Target, an acyl-ACP thioesterase N-terminal hotdog domain-containing protein from Bacteroidota: MQYIHTIEIKVTAEHLDHNNHVNNVQFVHWVEQAAAEHWDILKVETPYENDYWIMYDHHIQYKKQVFLGDTIIVKTYPEAPEGVKQPRKVEFYVNDQLMVDSRTLWVLCDSETNKVRRLGADWLARYGF

Starting antibody Fv, with heavy (HC) and light (LC) chains each numbered sequentially: VH: EVQLQQSGPELVKPGASVKISCKASGYTFTQYDINWVKQSPEKSLEWIGEMITNKGYATYNQNFKAKATLTVDQSSSTAYMQLKSLTSEDSAVYYCARDNGYSLGNLYDYFVVWGTGTTVTVSS VL: DIQMTQSPASLSASVGATVTITCRTSENILNDVAWYQQRQGKSPQLLVYAASNLADGVPSRFSGSGSGTQYSLKINSLQSEDVARYYCQHGFSYPLTFGGGTQLEIK

The predicted pose of the binder on its target:
Amino acid sequence: MQYIHTIEIKVTAEHLDHNNHVNNVQFVHWVEQAAAEHWDILKVETPYENDYWIMYDHHIQYKKQVFLGDTIIVKTYPEAPEGVKQPRKVEFYVNDQLMVDSRTLWVLCDSETNKVRRLGADWLARYGF
Amino acid sequence: EVQLQQSGPELVKPGASVKISCKASGYTFTQYDINWVKQSPEKSLEWIGEMITNKGYATYNQNFKAKATLTVDQSSSTAYMQLKSLTSEDSAVYYCARDNGYSLGNLYDYFVVWGTGTTVTVSS
Amino acid sequence: DIQMTQSPASLSASVGATVTITCRTSENILNDVAWYQQRQGKSPQLLVYAASNLADGVPSRFSGSGSGTQYSLKINSLQSEDVARYYCQHGFSYPLTFGGGTQLEIK
Repeated sequence: MQYIHTIEIKVTAEHLDHNNHVNNVQFVHWVEQAAAEHWDILKVETPYENDYWIMYDHHIQYKKQVFLGDTIIVKTYPEAPEGVKQPRKVEFYVNDQLMVDSRTLWVLCDSETNKVRRLGADWLARYGF
Repeated sequence: EVQLQQSGPELVKPGASVKISCKASGYTFTQYDINWVKQSPEKSLEWIGEMITNKGYATYNQNFKAKATLTVDQSSSTAYMQLKSLTSEDSAVYYCARDNGYSLGNLYDYFVVWGTGTTVTVSS
Repeated sequence: DIQMTQSPASLSASVGATVTITCRTSENILNDVAWYQQRQGKSPQLLVYAASNLADGVPSRFSGSGSGTQYSLKINSLQSEDVARYYCQHGFSYPLTFGGGTQLEIK
């Protein structure tokens, strides 16, 4: 399991909506945060270190509600590329139950040209693809 | 007009090396990547690799990683491919090709402009 | 690696005929298919990209179609200048690969 990044989040009142469960928009923010944290680790010493990702597509399922004081374990990992689109899973667990399930498609853009590109074959192989 | 002008034919001996050039004109060189393709005498096409021209970084088909080295000179808008340890199996026409300049509205990988081709003949 | 199985390997047809060249892929490539024409002694030229989009300057008698693992190049009203070798290519994943090619002749 060489490509799973894990984040622990303690739910506070600022994460809640007016119905006292975690706001659906807050999960989208955590999806982006988890992807960014994992990329910050993976990009080190690559030719892509200054390049940026654009979210192309997002499918998210809010399976169970999350409440104040819950500890969320966030697991994120890339999936095999779909052409130039890079899928990523972000899964939110409380007490080993899957609460929210997200799959995003990302596109890598060159920081100088803004051209869309993909990770080179050596880097994809290093990440398990 | 967009053009990729390749160096002329090479007749070389087994074990030698050759360096093929691909000079681009008519566009901003660093905005597009340069790919290299081998065409065998039997007319099969094989992708060799892709040069990211603004980074000077290449990715290779695993079958060519020990054979080919891709480089670029941004100041002269020229991509290069060096082939080493040549054998008769390396006798082919070699093309450089420019990609489509991806956008969020077009995420497909194909070659819009092809170079003039360079014939390499390795004497047996 | 994704295999691109192109058929037929050679094709002979009369001027005015309709011909179809097919490319079967070993896995779904989500329409990431291009078709090239190579006339004798010339470099390849793009005909079709993204399975069905005609490249600039290509006559409308050429068309591409397909999805999933099956793709086709169709030439309506075949002309004598269409004598060439034709290739499909996928851009879905590394390595990029080509079909084996189809040699088209006029009989």

All structures and changes in binding described here are computational predictions, unconfirmed by experiment.

## Variant 1: HC D33Q/I52K

HC Asp33 in CDR-H1 forms salt bridges with target Lys115 and Arg117, and HC Ile52 in CDR-H2 rests against Arg117. Predicted affinity falls, and the starting design remains the incumbent. HC Gln33 has no stable contact, while HC Lys52 still lies against Arg117. Removing an acid and adding a base beside this positive target loop is probably unfavorable, although the mutations cannot be separated.

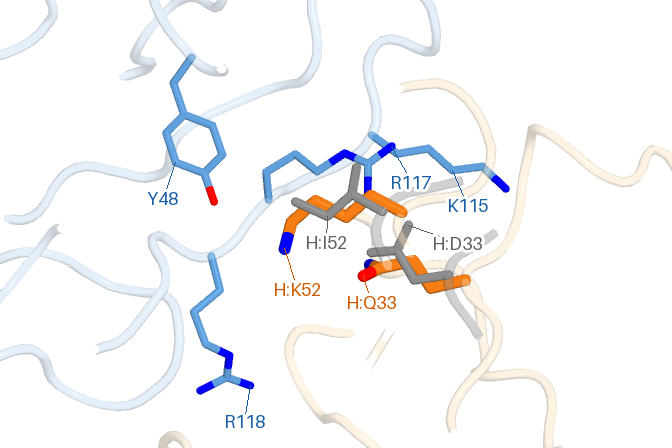
HC D33Q/I52K with target Tyr48, Lys115, Arg117 and Arg118; old side chains are gray, new ones orange and target residues blue. Throughout, dashed lines are the polar contacts of just the one model drawn; a bond that most other predictions lack is treated as absent in the text.

## Variant 2: HC D99R

HC Asp99 in CDR-H3 pairs with target Lys115. Reversing its charge leaves predicted affinity about the same, and the mutation is not kept. HC Arg99 makes no lasting contact, but HC Gln31 now meets Lys115 and HC Tyr102 meets Arg117, which may offset the lost salt bridge.

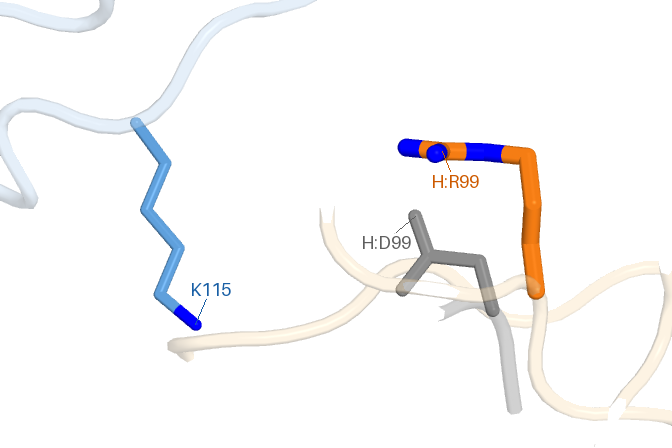
HC D99R with target Lys115.

## Variant 3: HC D99G, LC S93A

HC Asp99 bridges to target Lys115, and LC Ser93 in CDR-L3 only grazes target Arg118. Predicted affinity falls sharply, so the incumbent stands. The variant has no reliable pose from which to read contacts. Since arginine is tolerated at HC 99, the missing salt bridge is an unlikely sole cause. Glycine may loosen CDR-H3, but a contribution from LC S93A cannot be excluded.

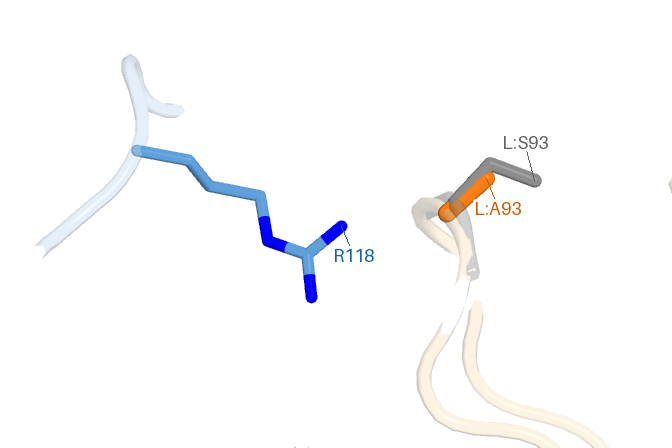
LC S93A with target Arg118, the variant overlaid on the earlier design's pose.

## Variant 4: HC I52R

HC Ile52 lies against target Arg117. With arginine here, predicted affinity rises, and the variant becomes the incumbent. HC Arg52 keeps that packing despite the like charge, forms salt bridges with target Asp51 and Asp110, and hydrogen-bonds to the Pro47 backbone. HC Lys55 gives up Pro47 and Asp51 and pairs with target Glu112, while HC Glu50 gains a salt bridge to Arg117. The long reach and broad guanidinium group of arginine probably let it engage acids that Lys52 does not in variant 1.

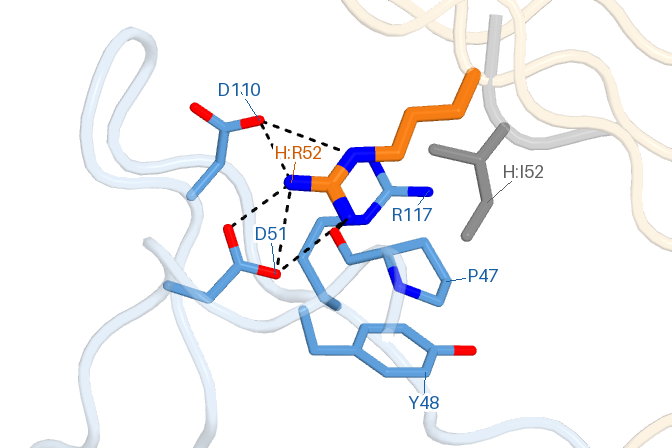
HC I52R with target Pro47, Tyr48, Asp51, Asp110 and Arg117.

## Variant 5: HC S103T, LC F92Y

HC Ser103 in CDR-H3 brushes target Val116. LC Phe92 in CDR-L3 packs against target Glu82 and Gly83, with its backbone hydrogen-bonded to Arg118. Predicted affinity holds steady, and neither mutation is retained. HC Thr103 stays peripheral, and LC Tyr92 adds a hydrogen bond to the Gly83 backbone, perhaps worth little more than the bond to water it replaces.

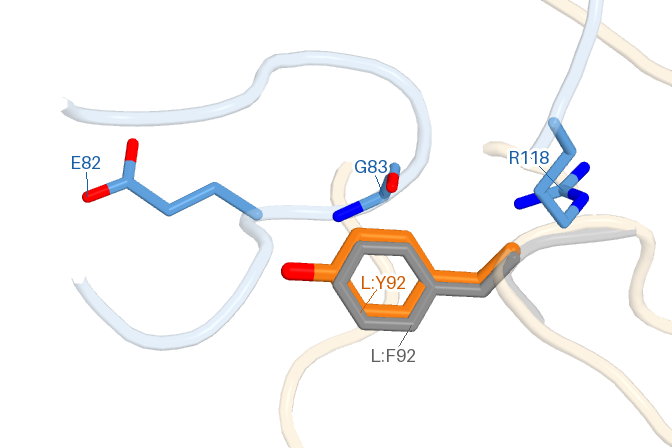
LC F92Y with target Glu82, Gly83 and Arg118.

## Variant 6: HC S103T/D109Y

HC Ser103 is in marginal contact with target Val116, and HC Asp109, also in CDR-H3, forms a salt bridge with target Arg118. Predicted affinity rises, and both mutations enter the incumbent. HC Thr103 remains marginal, and HC Tyr109 only skims Lys115 and Arg118. However, HC Tyr102 gains packing against Arg118, and HC Leu104 against target Cys109 and Val116, so the loop may be better seated. Variant 5 points toward D109Y as the cause, though it is not tested alone.

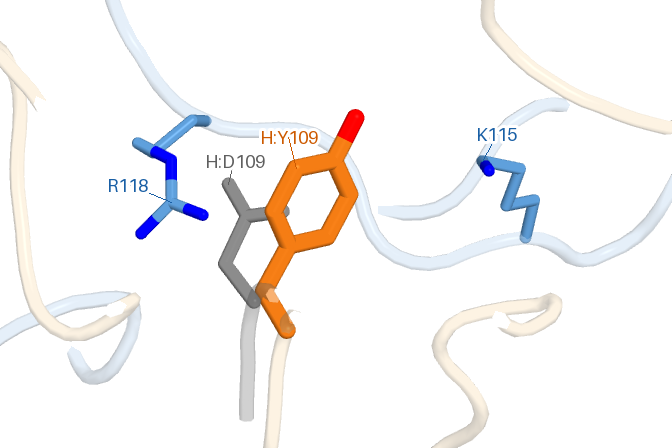
HC D109Y with target Lys115 and Arg118.

## Variant 7: HC D33E, LC Y94G

HC Asp33 pairs with target Lys115 and Arg117, and LC Tyr94 in CDR-L3 covers target Arg118, Leu119 and Gly120. The result is a fall in predicted affinity, and both mutations are discarded. HC Glu33 retains only Arg117, LC Gly94 offers just a backbone hydrogen bond to Arg118, and HC Asp99 and Tyr102 lose Lys115. Lost packing at LC 94, disruption around Lys115, or both could be responsible.

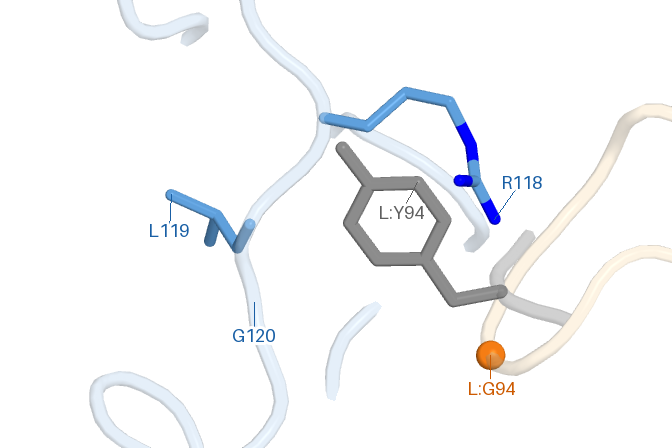
LC Y94G with target Arg118, Leu119 and Gly120.

## Variant 8: LC Y94I

LC Tyr94 lies along the target from Arg118 to Gly120. Isoleucine makes little difference to predicted affinity, so tyrosine stays. LC Ile94 packs only against Arg118, and HC Tyr57 gains a hydrogen bond to target Trp123. Taken with variant 7, this suggests that bulk against Arg118 matters more than an aromatic ring.

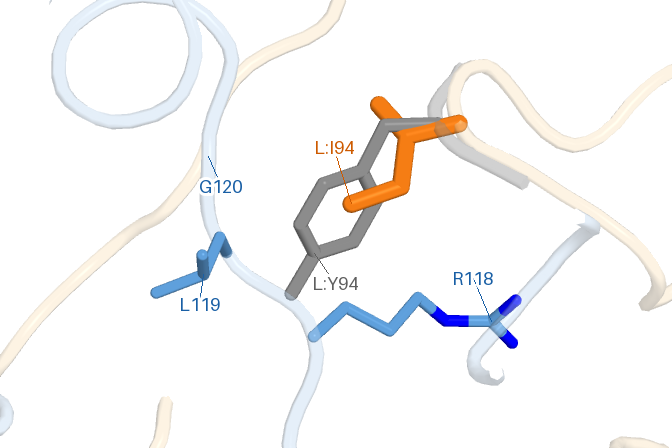
LC Y94I with target Arg118, Leu119 and Gly120.

## Variant 9: HC Y32H

HC Tyr32 in CDR-H1 makes glancing contact with target Lys115. Predicted affinity is essentially unchanged, as is the incumbent. HC His32 is equally peripheral, which probably explains the tolerance. Hydrogen bonds from HC Gln31 to target Thr113 and from LC Phe92 to Arg118 disappear without evident cost.

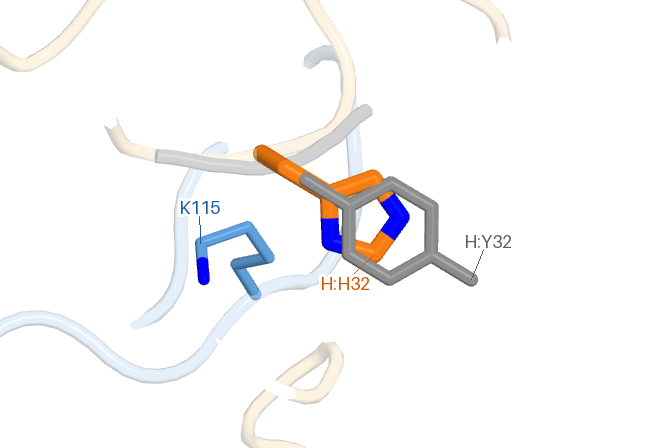
HC Y32H with target Lys115.

## Variant 10: HC R52K, LC L96F

HC Arg52 bridges to target Asp51 and Asp110 while lying against Arg117, and LC Leu96 in CDR-L3 hardly reaches target Arg118. Here predicted affinity falls, and the incumbent is retained. LC Phe96 packs against Arg118, but HC Lys52 keeps only Arg117. HC Lys55 takes over the two acids, and HC Glu50 loses its salt bridge to Arg117. As in variant 1, positive charge alone seems insufficient at HC 52, although LC L96F may share the blame.

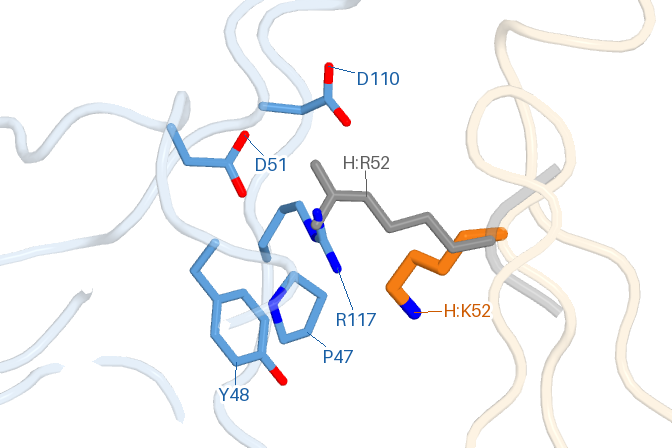
HC R52K with target Pro47, Tyr48, Asp51, Asp110 and Arg117.

## Variant 11: HC Y57Q, LC F92Y

HC Tyr57 in CDR-H2 rests on target Pro47, and LC Phe92 contacts target Glu82, Gly83 and Arg118. No clear change in predicted affinity follows, and neither mutation is adopted. HC Gln57 still packs against Pro47, suggesting that a ring is unnecessary there. LC Tyr92 again hydrogen-bonds to the Gly83 backbone.

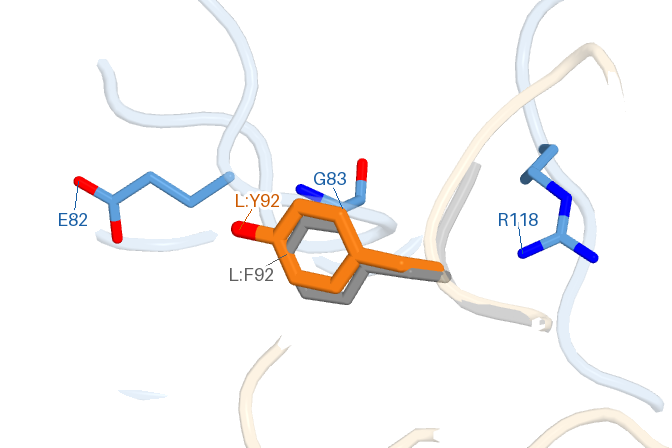
LC F92Y with target Glu82, Gly83 and Arg118.

## Variant 12: HC T30I/G101D

HC Thr30 in CDR-H1 and HC Gly101 in CDR-H3 lightly touch target Thr113 and Lys115, respectively. Predicted affinity stays level, and the incumbent continues. Both replacements remain marginal, with no salt bridge from HC Asp101. Lys115 loses HC Asp33 but gains a hydrogen bond from the HC Asn100 backbone, possibly an even exchange.

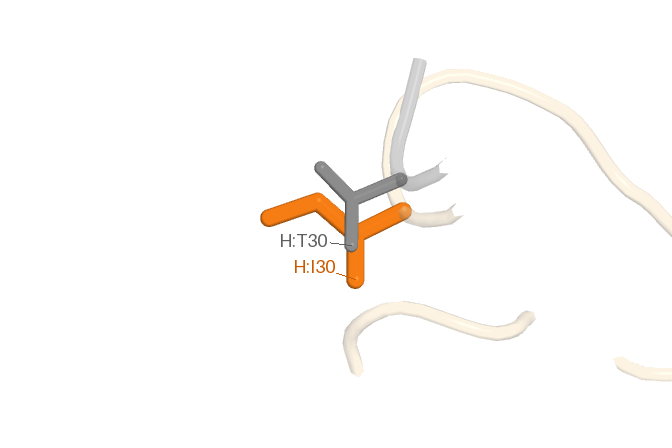
HC T30I, with no target residue near enough to be drawn.

## Variant 13: HC Y102M, LC F92Y

HC Tyr102 in CDR-H3 packs against target Val84, Lys115, Val116 and Arg118 and shares a backbone hydrogen bond with Val116. LC Phe92 contacts target Glu82, Gly83 and Arg118. The pair brings a rise in predicted affinity and is carried into the incumbent.

HC Met102 keeps both valines and the backbone bond, and LC Tyr92 adds its bond to Gly83. Lys115 loses its salt bridges to HC Asp33 and Asp99 and instead bonds to the HC Gln31 backbone. Flexible, nonpolar methionine may fit the valines better than tyrosine. Variants 5 and 11 make LC F92Y the less likely cause, but Y102M is not isolated.

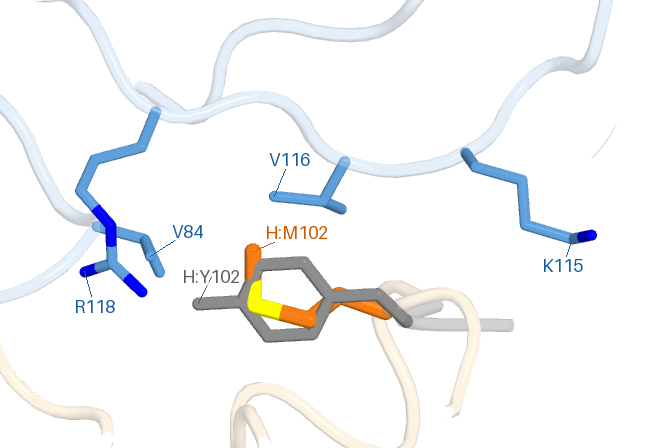
HC Y102M with target Val84, Lys115, Val116 and Arg118.

## Variant 14: HC K55R/G105E

HC Lys55 in CDR-H2 pairs with target Glu112, while HC Gly105 in CDR-H3 has no persistent contact. Predicted affinity is comparable to the incumbent's, and the mutations are dropped. HC Arg55 keeps Glu112 and adds a salt bridge to target Asp110 and a hydrogen bond to Ser111; HC Glu105 remains unengaged. The extra bonds may add little because HC Arg52 already pairs with Asp110.

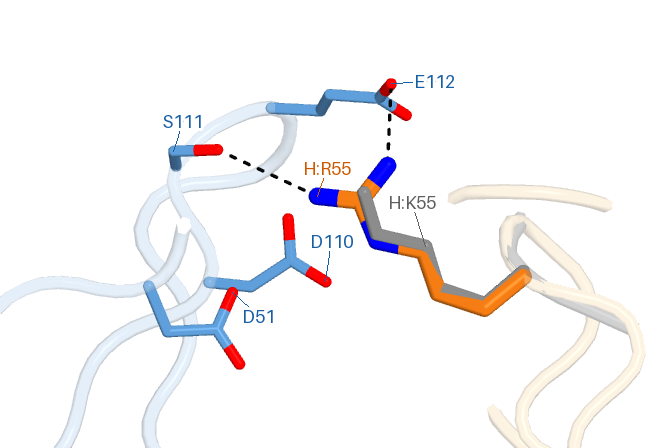
HC K55R with target Asp51, Asp110, Ser111 and Glu112.

## Final design and target preferences

The best design is variant 13: VH: EVQLQQSGPELVKPGASVKISCKASGYTFTQYDINWVKQSPEKSLEWIGEMRTNKGYATYNQNFKAKATLTVDQSSSTAYMQLKSLTSEDSAVYYCARDNGMTLGNLYYYFVVWGTGTTVTVSS VL: DIQMTQSPASLSASVGATVTITCRTSENILNDVAWYQQRQGKSPQLLVYAASNLADGVPSRFSGSGSGTQYSLKINSLQSEDVARYYCQHGYSYPLTFGGGTQLEIK

It carries HC I52R/Y102M/S103T/D109Y and LC F92Y. Its modelled interface is confident, and its predicted affinity is far above that of the starting design.

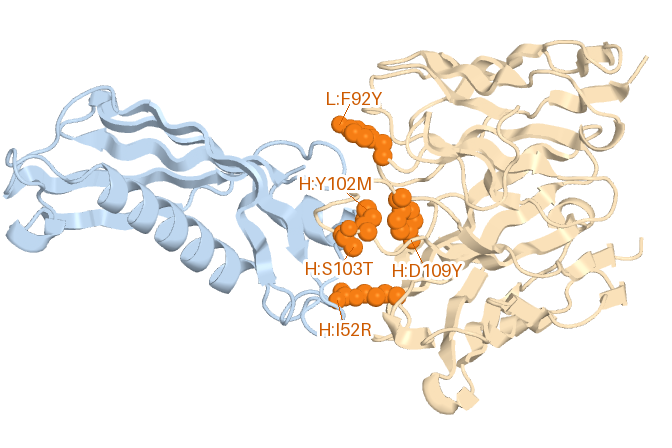
The final complex, with the target pale blue, the binder pale orange and side chains that differ from the start as orange spheres.

The predictions favor complementary charges across the target's loops: arginine at HC 52 for Asp51 and Asp110, either lysine or arginine at HC 55 for Glu112, and acids at HC 33 and 50 for Arg117. HC Asn54 adds hydrogen bonds to Asp110 and Glu112.

In CDR-H3 they favor nonpolar packing, with HC Met102 on target Val84 and Val116, HC Leu104 on Ile54 and Val107, and HC Leu107 on Tyr56, Val84, Lys85 and Val116; neither leucine is varied here. CDR-L3 contributes backbone hydrogen bonds to target Arg118, an aromatic residue at LC 92 against Glu82 and Gly83, and a bulky side chain at LC 94.

Salt bridges to target Lys115, and from HC 109 to Arg118, appear dispensable, and the peripheral mutations at HC 30, 32, 101 and 105 bring no predicted gain. The changes to avoid are lysine at HC 52, glycine at HC 99 or LC 94, and replacement of HC Asp33, although each is seen only alongside another mutation.